Designing a minibinder against ribosomal protein eS6

The target is eS6, a protein of the small ribosomal subunit, from the archaeon Halococcus.

Target sequence: MADFTVVVADPEDGAAYQRAVEGQDANRFIGRSIGDEVDGGAVGLDGYTVELTGGSDTAGRPMREDVAGSTLSSVLLSGGTGYHPTSDGERKRVTVRGREVGDETRQINATITGRGDQSVDELFGEGDDADE

Starting binder, 73 residues: QILRFRFYDEDGEGYKEKQEIYEEYYKIIKNPKKRKALLNFFDNLGKIYEQNEFPSVDDFYDAMETQAKTYLQ

In silico complex, binder last:
């Protein structure tokens, strides 16, 4: 079974959360790609929807949306995901992971695109009432 | 470890890197609420980075840019 970390961004207020995901919840991400939406229940956000925006594998190789599949590719980059050059026009051949989540994925970046009735804090157990 | 100080301590290096990214998107995003959300996200993501070993610095920058673009709408 796959397991990995999902970093969930809330665009409404700029909150960010880290959730360890394993077992059946992790399986809900397998086969999905950058740009796909996943039921928020997979990260503890029942009633929400999250969109996959990026990720990386266990060796730190970034996933790129423009690379198909879940396998490694060697690509010549001028910038963007996986390479931030220090000189204009500099390019570098970088090994990257495809856009599809697989068994070797370590981290997934996601953003909330659909909201449920409960707040994120209520679902994660941080703000369960006003007295807290 | 190094990036943690540059993003949180505001003692020079972290300030420059945060300001560089912030300035790129701040001058495009005019809504005060979205600007505040962007600053909150930078702070929150930095805390996650501090608690955890992100796979790479590029992944951290990519997450920041991806979120900042959502505020351009």
């Amino acid at each position: 079974m796959a397991d990995f970390t999902v970093v969930v961004a809330d665009p409404e207020d700029g909150a960010a959360y880290q959730r360890a995901v394993e077992g059946q919840d992790a399986n809900r991400f397998i086969g999905r790609s950058i740009g796909d939406e996943v039921d928020g229940g997979a990260v503890g956000l029942d009633g929400y929807t999250v969109e996959l925006t990026g990720g990386s594998d266990t060796a730190g190789r970034p996933m790129r949306e423009d690379v198909a599949g879940s396998t490694l590719s060697s690509v010549l980059l001028s910038g963007g995901t996986g390479y931030h050059p220090t000189s204009d026009g500099e390019r570098k051949r970088v090994t990257v992971r495809g856009r599809e989540v697989g068994d070797e994925t370590r981290q997934i970046n996601a953003t909330i695109t659909g909201r449920g009735d409960q707040s994120v804090d209520e679902l994660f157990g941080e703000g369960d009432d006003a007295d807290e | 470890q190094i990036l943690r100080f540059r993003f949180y301590d505001e003692d020079g290096e972290g300030y420059k890197e945060k300001q560089e990214i912030y300035e790129e998107y701040y001058k495009i995003i005019k809504n005060p609420k979205k600007r505040k959300a962007l600053l909150n996200f930078f702070d929150n993501l930095g805390k996650i980075y501090e608690q955890n070993e992100f796979p790479s610095v590029d992944d951290f920058y990519d997450a920041m840019e991806t979120q900042a673009k959502t505020y351009l709408q």

The site combines target strands bearing Val7, Ala9, Ala16, Thr53, Gln107 and Asn109 with loops that include Pro11 to Asp13 and Thr81 to His84. The binder meets it with its second and third helices and the loop between them. Every structure and outcome here is a model's prediction, and none is an experimental measurement. Each variant is made from, and compared with, the working design, the best so far. All changes are in the binder.

Variant 1. Phenylalanine in place of Asn40, glutamate in place of Asp58 and asparagine in place of Asp62 give a far poorer predicted binder, with no reliable pose. Asn40 hydrogen-bonds to the backbone of target Asp13, which phenylalanine's ring cannot do. Asp58 bonds to target His84 and Asp62 lies against target Thr81, so altered reach or charge there may also matter.

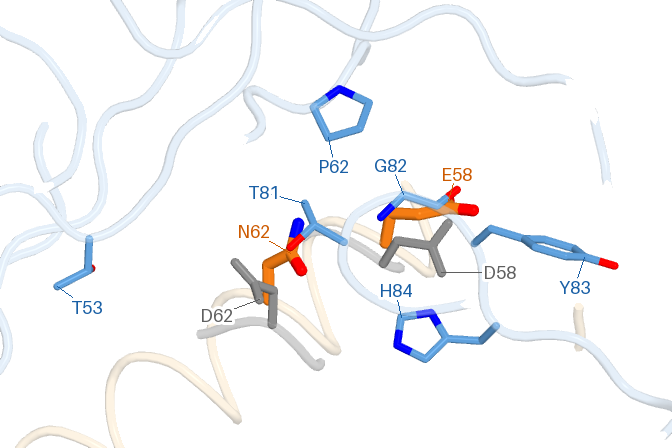
Asn62 and Glu58, laid onto the earlier design's pose near target Thr81 and His84, with old side chains gray, new ones orange and target residues blue. Here and below, any dashes link polar atoms that lie close in one sampled model; the text counts only contacts that most of the models share.

Variant 2. With serine in place of Ala37, glycine in place of Asp58 and isoleucine in place of Tyr71, predicted affinity falls. The pose is uncertain. Ala37 had touched target Asp13; glycine cannot keep the bond to target His84, nor isoleucine the tyrosine's bond to the backbone of target Pro11.

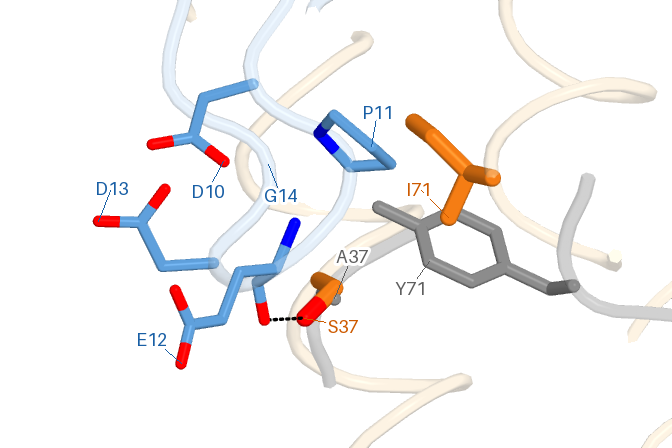
The changes to Ser37 and Ile71 beside target Pro11 and Asp13.

Variant 3. Histidine in place of Asn40 ranks worse, and the model cannot place the binder with confidence. Histidine can donate a hydrogen bond, but its rigid ring may be unable to aim one at the backbone of target Asp13 as asparagine does.

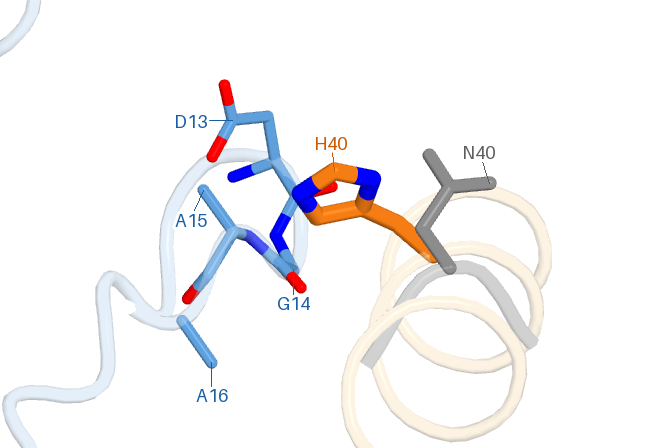
The change to His40, laid onto the earlier design's pose near target Asp13 and Gly14.

Variant 4. Phenylalanine in place of Tyr61, tyrosine in place of Ala63 and serine in place of Thr70 are expected to reduce affinity greatly. No dependable pose emerges. Tyr61 rests on target His84, Ala63 grazes target Asn109, and Thr70 has no lasting contact. Crowding at position 63 is one possible cause, though the changes cannot be separated.

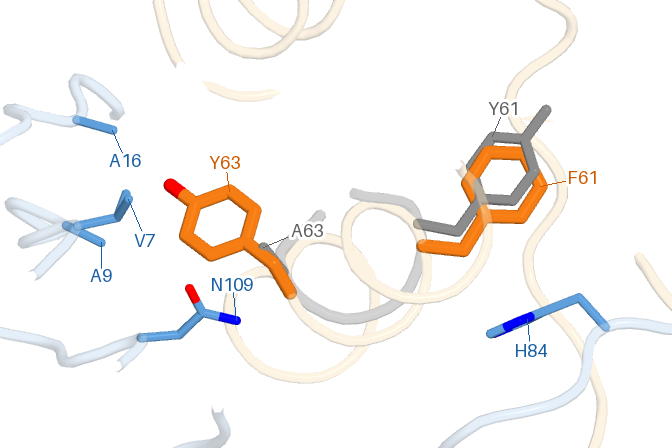
The changes to Tyr63 and Phe61 near target Val7, Asn109 and His84.

Variant 5. Tyrosine in place of Phe41 leaves predicted affinity about the same. Either ring covers target Ala9, Gly14 and Ala16, and the backbone hydrogen bond to target Gly14 persists. The added hydroxyl finds no partner, and the working design keeps phenylalanine.

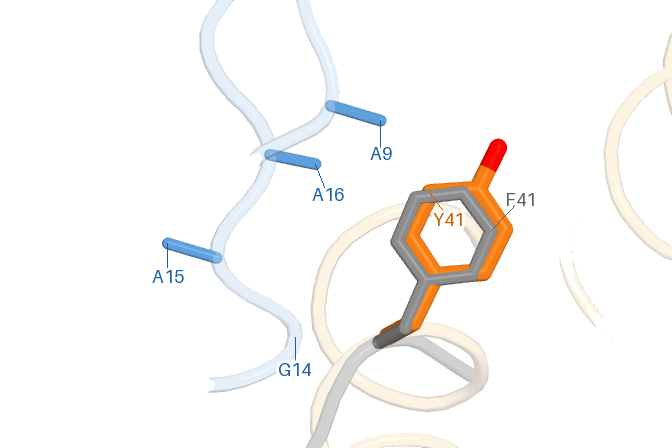
The change to Tyr41 beside target Ala9, Gly14 and Ala16.

Variant 6. Leucine in place of Ala63 makes a better predicted binder. Where alanine scarcely reaches target Asn109, leucine lies against both it and target Val7, probably filling a gap between the third helix and the strands with nonpolar surface. In the binder's loop, Pro55 shifts from target Gly60 to Arg106, and binder Ser56 takes up contact with that glycine. This becomes the working design.

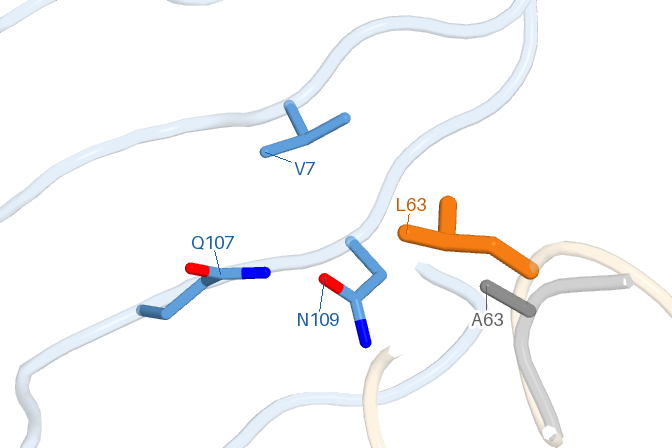
The change to Leu63 near target Val7 and Asn109.

Variant 7. With lysine in place of Ala37, arginine in place of Asn40 and lysine in place of Glu53, predicted affinity rises. Lys37 keeps alanine's contact with target Asp13 and reaches on to target Glu12, bonding to its backbone. Arg40 retains the backbone bond to target Asp13 and adds a salt bridge with its side chain. Position 53 stays clear of the target. Long, positive side chains plausibly suit this acidic loop, although no change is tested alone. All three are carried forward.

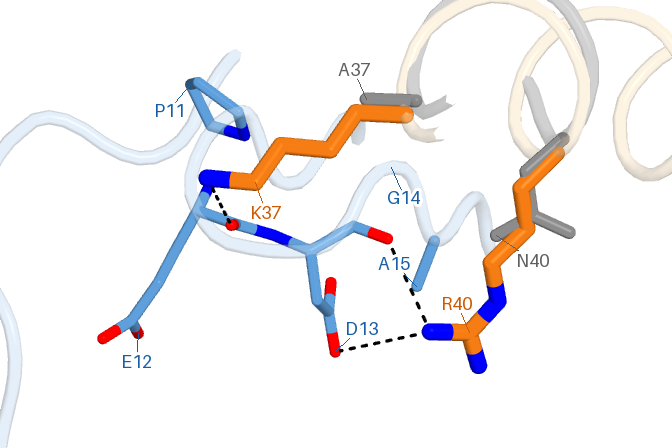
The changes to Lys37 and Arg40 beside target Glu12 and Asp13.

Variant 8. Proline in place of Arg40 with aspartate in place of Ser56 ranks far worse and yields no trustworthy pose. Proline cannot form the salt bridge to target Asp13 and tends to disrupt helices. The aspartate also brings charge to where the binder's serine touched target Gly60.

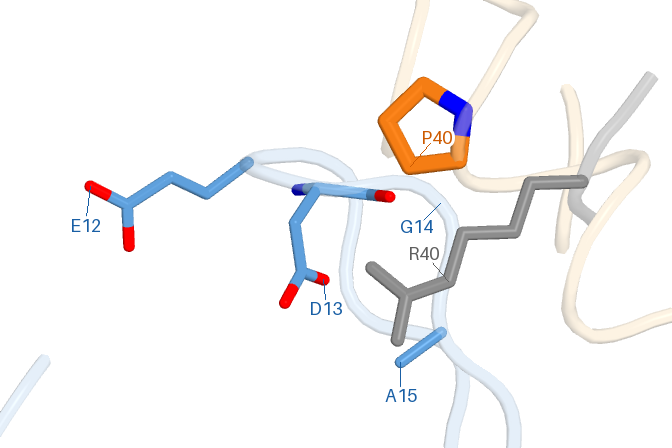
The change to Pro40, laid onto the earlier design's pose near target Asp13 and Gly14.

Variant 9. Glutamate in place of Lys37, aspartate in place of Ser56 and threonine in place of Asp62 make a much poorer predicted binder. Its placement is unresolved. Glutamate may be repelled by target Glu12 and Asp13, while threonine may miss the bonds that Asp62 now makes to target Thr53, Asn109 and the Gly54 backbone. Binder Asp56, shared with variant 8, is also suspect.

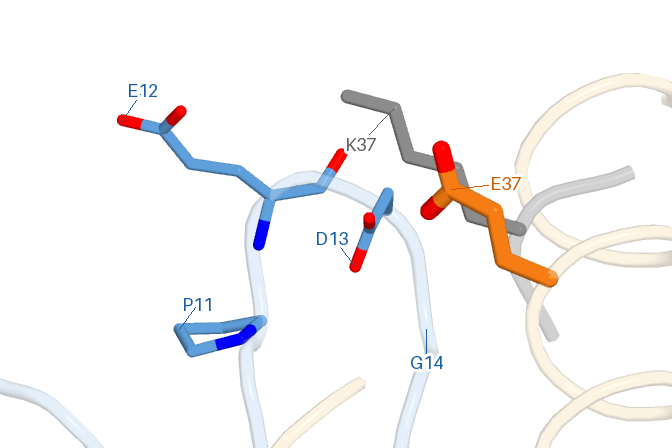
The change to Glu37 near target Glu12 and Asp13.

Variant 10. Histidine in place of Phe54 and phenylalanine in place of Leu63 are expected to reduce affinity. His54 trades contact with target Gln107 for a hydrogen bond to target Ser56. Phe63 keeps leucine's partners and adds target Ala9, but binder Pro55 leaves target Arg106 and Gln107, and binder Asn44 loses its bond to target Gly14. The new contacts apparently do not repay these losses.

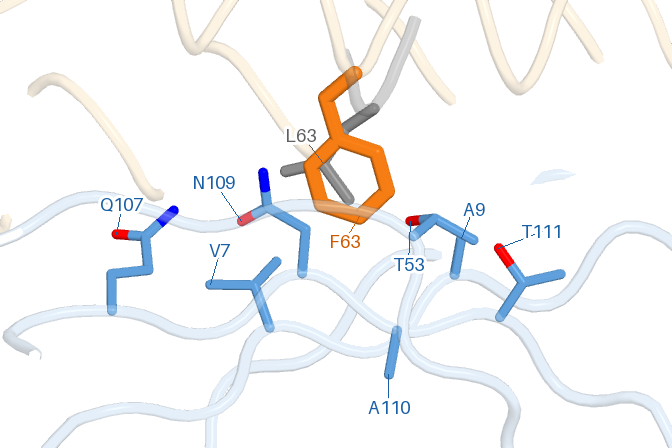
The change to Phe63 among target Val7, Ala9 and Asn109.

Variant 11. Predicted affinity falls with glutamine in place of Asp59 and histidine in place of Tyr61. Gln59 still bonds to target Asn109 and reaches the backbone of target Gly55, but gives up target Ser56 and Gln107. His61 stays against target His84. Binder Pro55 and Asn44 suffer the same losses as in variant 10, so the longer side chain at 59 may disturb the fit.

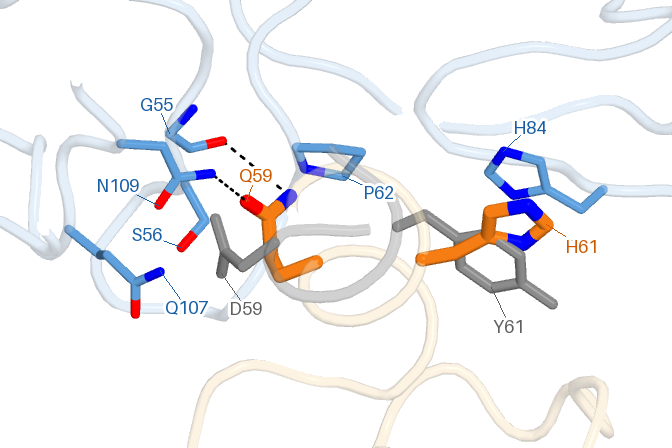
The changes to Gln59 and His61 near target Ser56, Asn109 and His84.

Variant 12. Leucine in place of Tyr61 with serine in place of Leu63 ranks much worse, without a credible pose. The first removes the ring lying on target His84. The second puts a small polar group facing target Val7, probably reopening the gap that leucine filled.

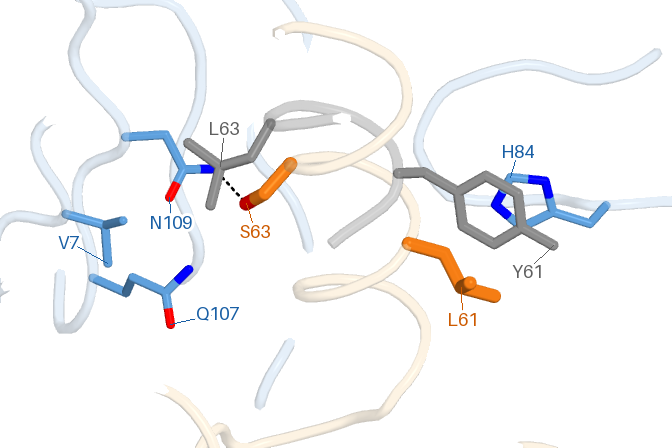
The changes to Ser63 and Leu61 near target Val7 and His84.

Variant 13. With leucine in place of Ile48 and glutamate in place of Asp59, predicted affinity falls sharply. The pose is again uncertain. Ile48 lies along target Ala16, Tyr17 and Gln18, where different branching may fit poorly. Glutamate keeps the charge but may overshoot target Ser56 and Asn109, in keeping with the glutamine result.

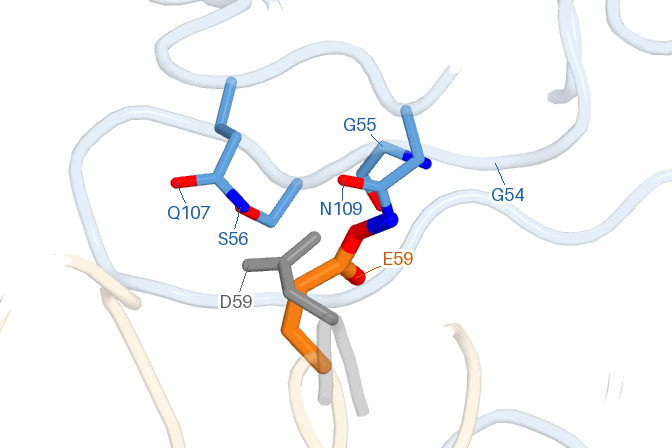
The change to Glu59 near target Ser56, Gln107 and Asn109.

Variant 14. Glutamate in place of Leu45 and leucine in place of Gln67 give a far poorer predicted binder, which the model cannot seat reliably. Leu45 sits just within reach of target Val7 and Ala16, a nonpolar setting likely to disfavor charge. Leucine at 67 cannot reproduce glutamine's bond to the backbone of target Asp10.

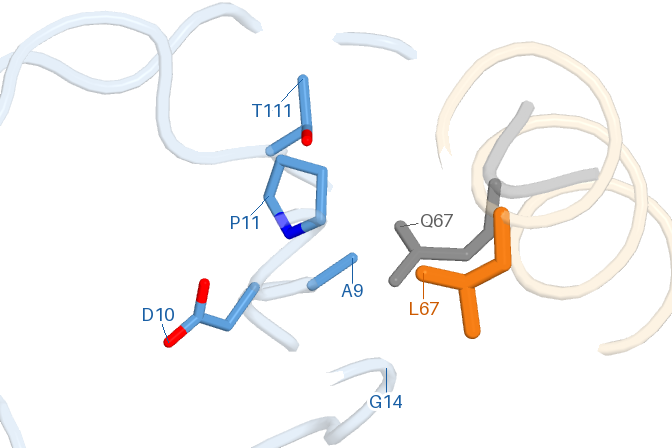
The change to Leu67 near target Asp10 and Pro11.

Variant 15. Histidine in place of Pro55 is expected to reduce affinity. Proline nestles against target Arg106 and Gln107, whereas histidine only brushes the latter. Binder Asp58 also loses target Thr81 and His84, although binder Glu65 picks up a bond to that histidine. Proline's compact, rigid ring may hold the loop in a suitable shape.

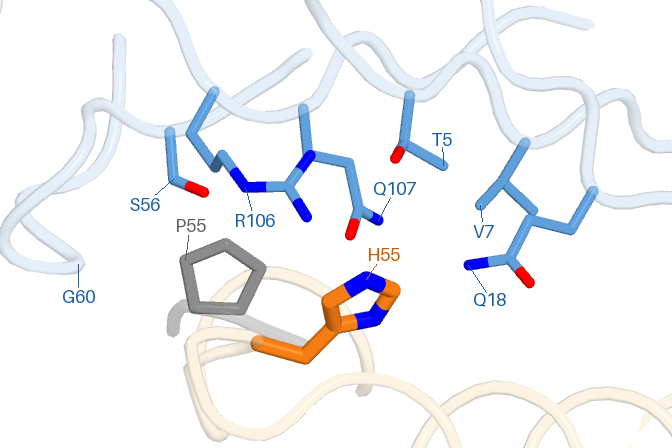
The change to His55 near target Arg106 and Gln107.

Variant 16. Isoleucine in place of Phe54 ranks worse. Contact with target Gln107 becomes faint, and binder Asp59 loses its own contact there, while binder Asp58 slips from target Thr81 and His84 toward Gly82. The broad phenyl ring seems to cover the glutamine better than a branched chain.

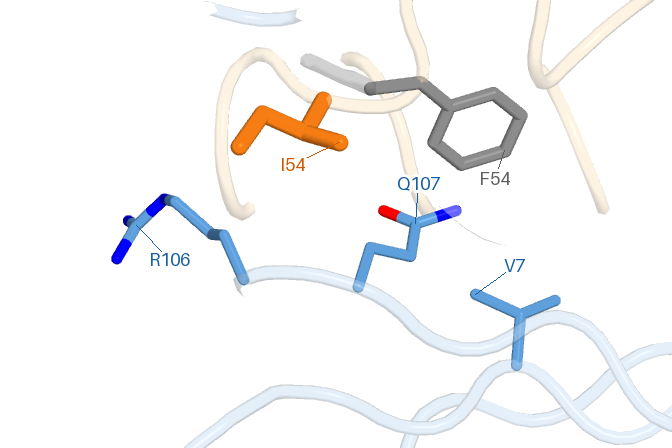
The change to Ile54 near target Val7 and Gln107.

Variant 17. Phenylalanine in place of Tyr22 and isoleucine in place of Thr70 are expected to enhance affinity. Position 22, in the first helix, has no lasting target contact with either ring. Position 70 now touches target Pro11 with either residue, and isoleucine may offer it a better nonpolar surface. Binder Ile48 gains target Val7 and binder Gln67 leaves target Pro11, but the contacts do not clearly explain the gain. Both changes enter the working design.

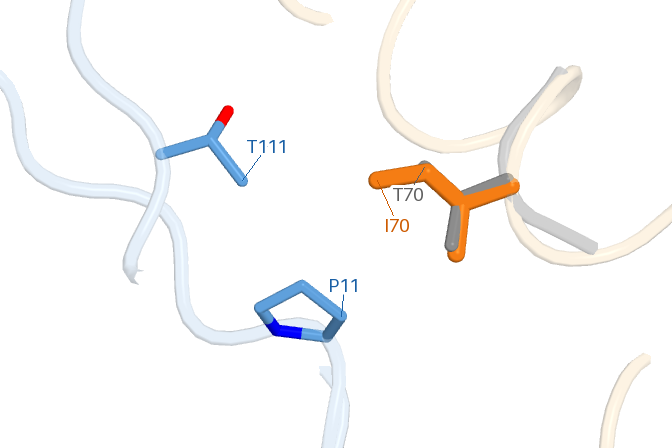
The change to Ile70 beside target Pro11 and Thr111.

Variant 18. Histidine in place of Pro55 with valine in place of Thr66 is a poorer predicted binder. His55 touches target Arg106 but loses Gln107. Val66 presses on target Thr53, which threonine only skims, while binder Asp62 loses its bond to that residue. Whatever valine contributes, the pair fares as histidine did alone.

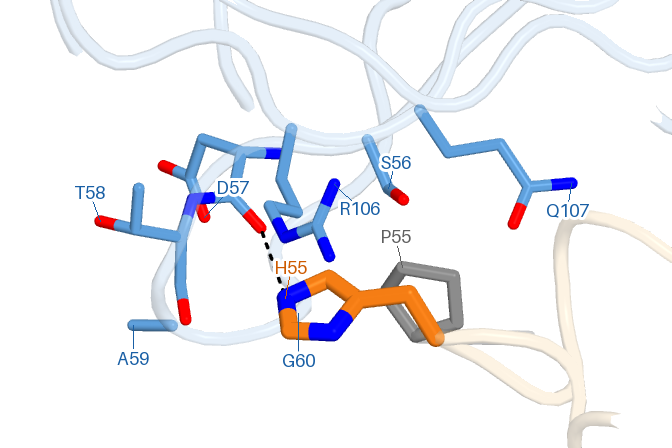
The change to His55 near target Gly60, Arg106 and Gln107.

Variant 19. With isoleucine in place of Phe54 and histidine in place of Pro55, predicted affinity falls. Firm contact with target Arg106 and Gln107 gives way to glancing touches, binder Ser56 leaves target Gly60, and binder Asp58 loses target Thr81 and His84. Each change ranks worse alone, and neither rescues the other.

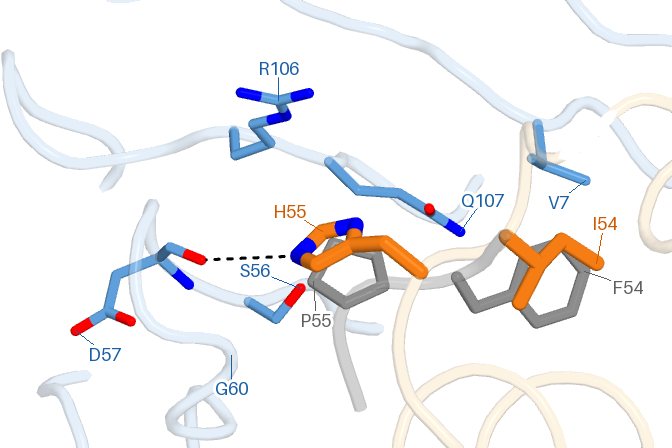
The changes to His55 and Ile54 near target Arg106 and Gln107.

The best design overall is variant 17, which ranks far better than the start and has a confidently predicted interface. It carries Phe22, Lys37, Arg40, Lys53, Leu63 and Ile70.

Final sequence: QILRFRFYDEDGEGYKEKQEIFEEYYKIIKNPKKRKKLLRFFDNLGKIYEQNKFPSVDDFYDLMETQAKIYLQ

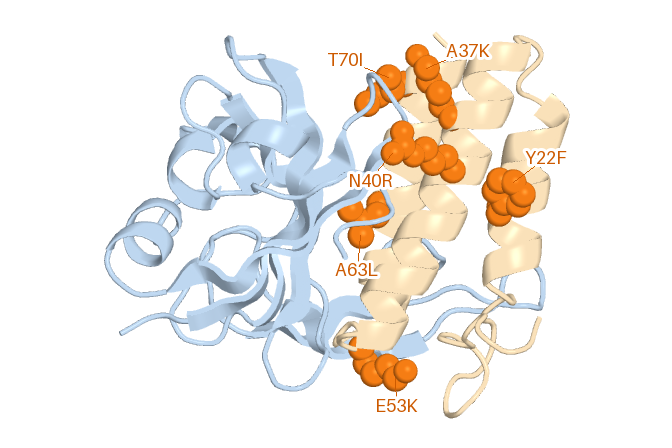
The final complex, with the target pale blue, the binder pale orange and side chains that differ from the start as orange spheres.

The predictions favor long, positive side chains at binder positions 37 and 40, facing target Glu12 and Asp13. Over the target's strands they favor nonpolar ones: phenylalanine or tyrosine at 41, isoleucine at 48 and, most clearly, leucine at 63 against target Val7. Binder Phe54 and Pro55 suit target Gln107 and Arg106, and Ile70 and Tyr71 suit target Pro11. The favored polar contacts come from short aspartates at 58, 59 and 62, directed at target His84, Ser56, Asn109 and Thr53, and from binder Asn44 and Gln67, which bond to the target backbone.

Single changes argue against histidine at 40 or 55 and isoleucine at 54. Less certainly, since they come only in combination, the predictions disfavor acids at 37, 45 or 56, proline at 40, longer side chains at 59, and serine or an aromatic ring at 63.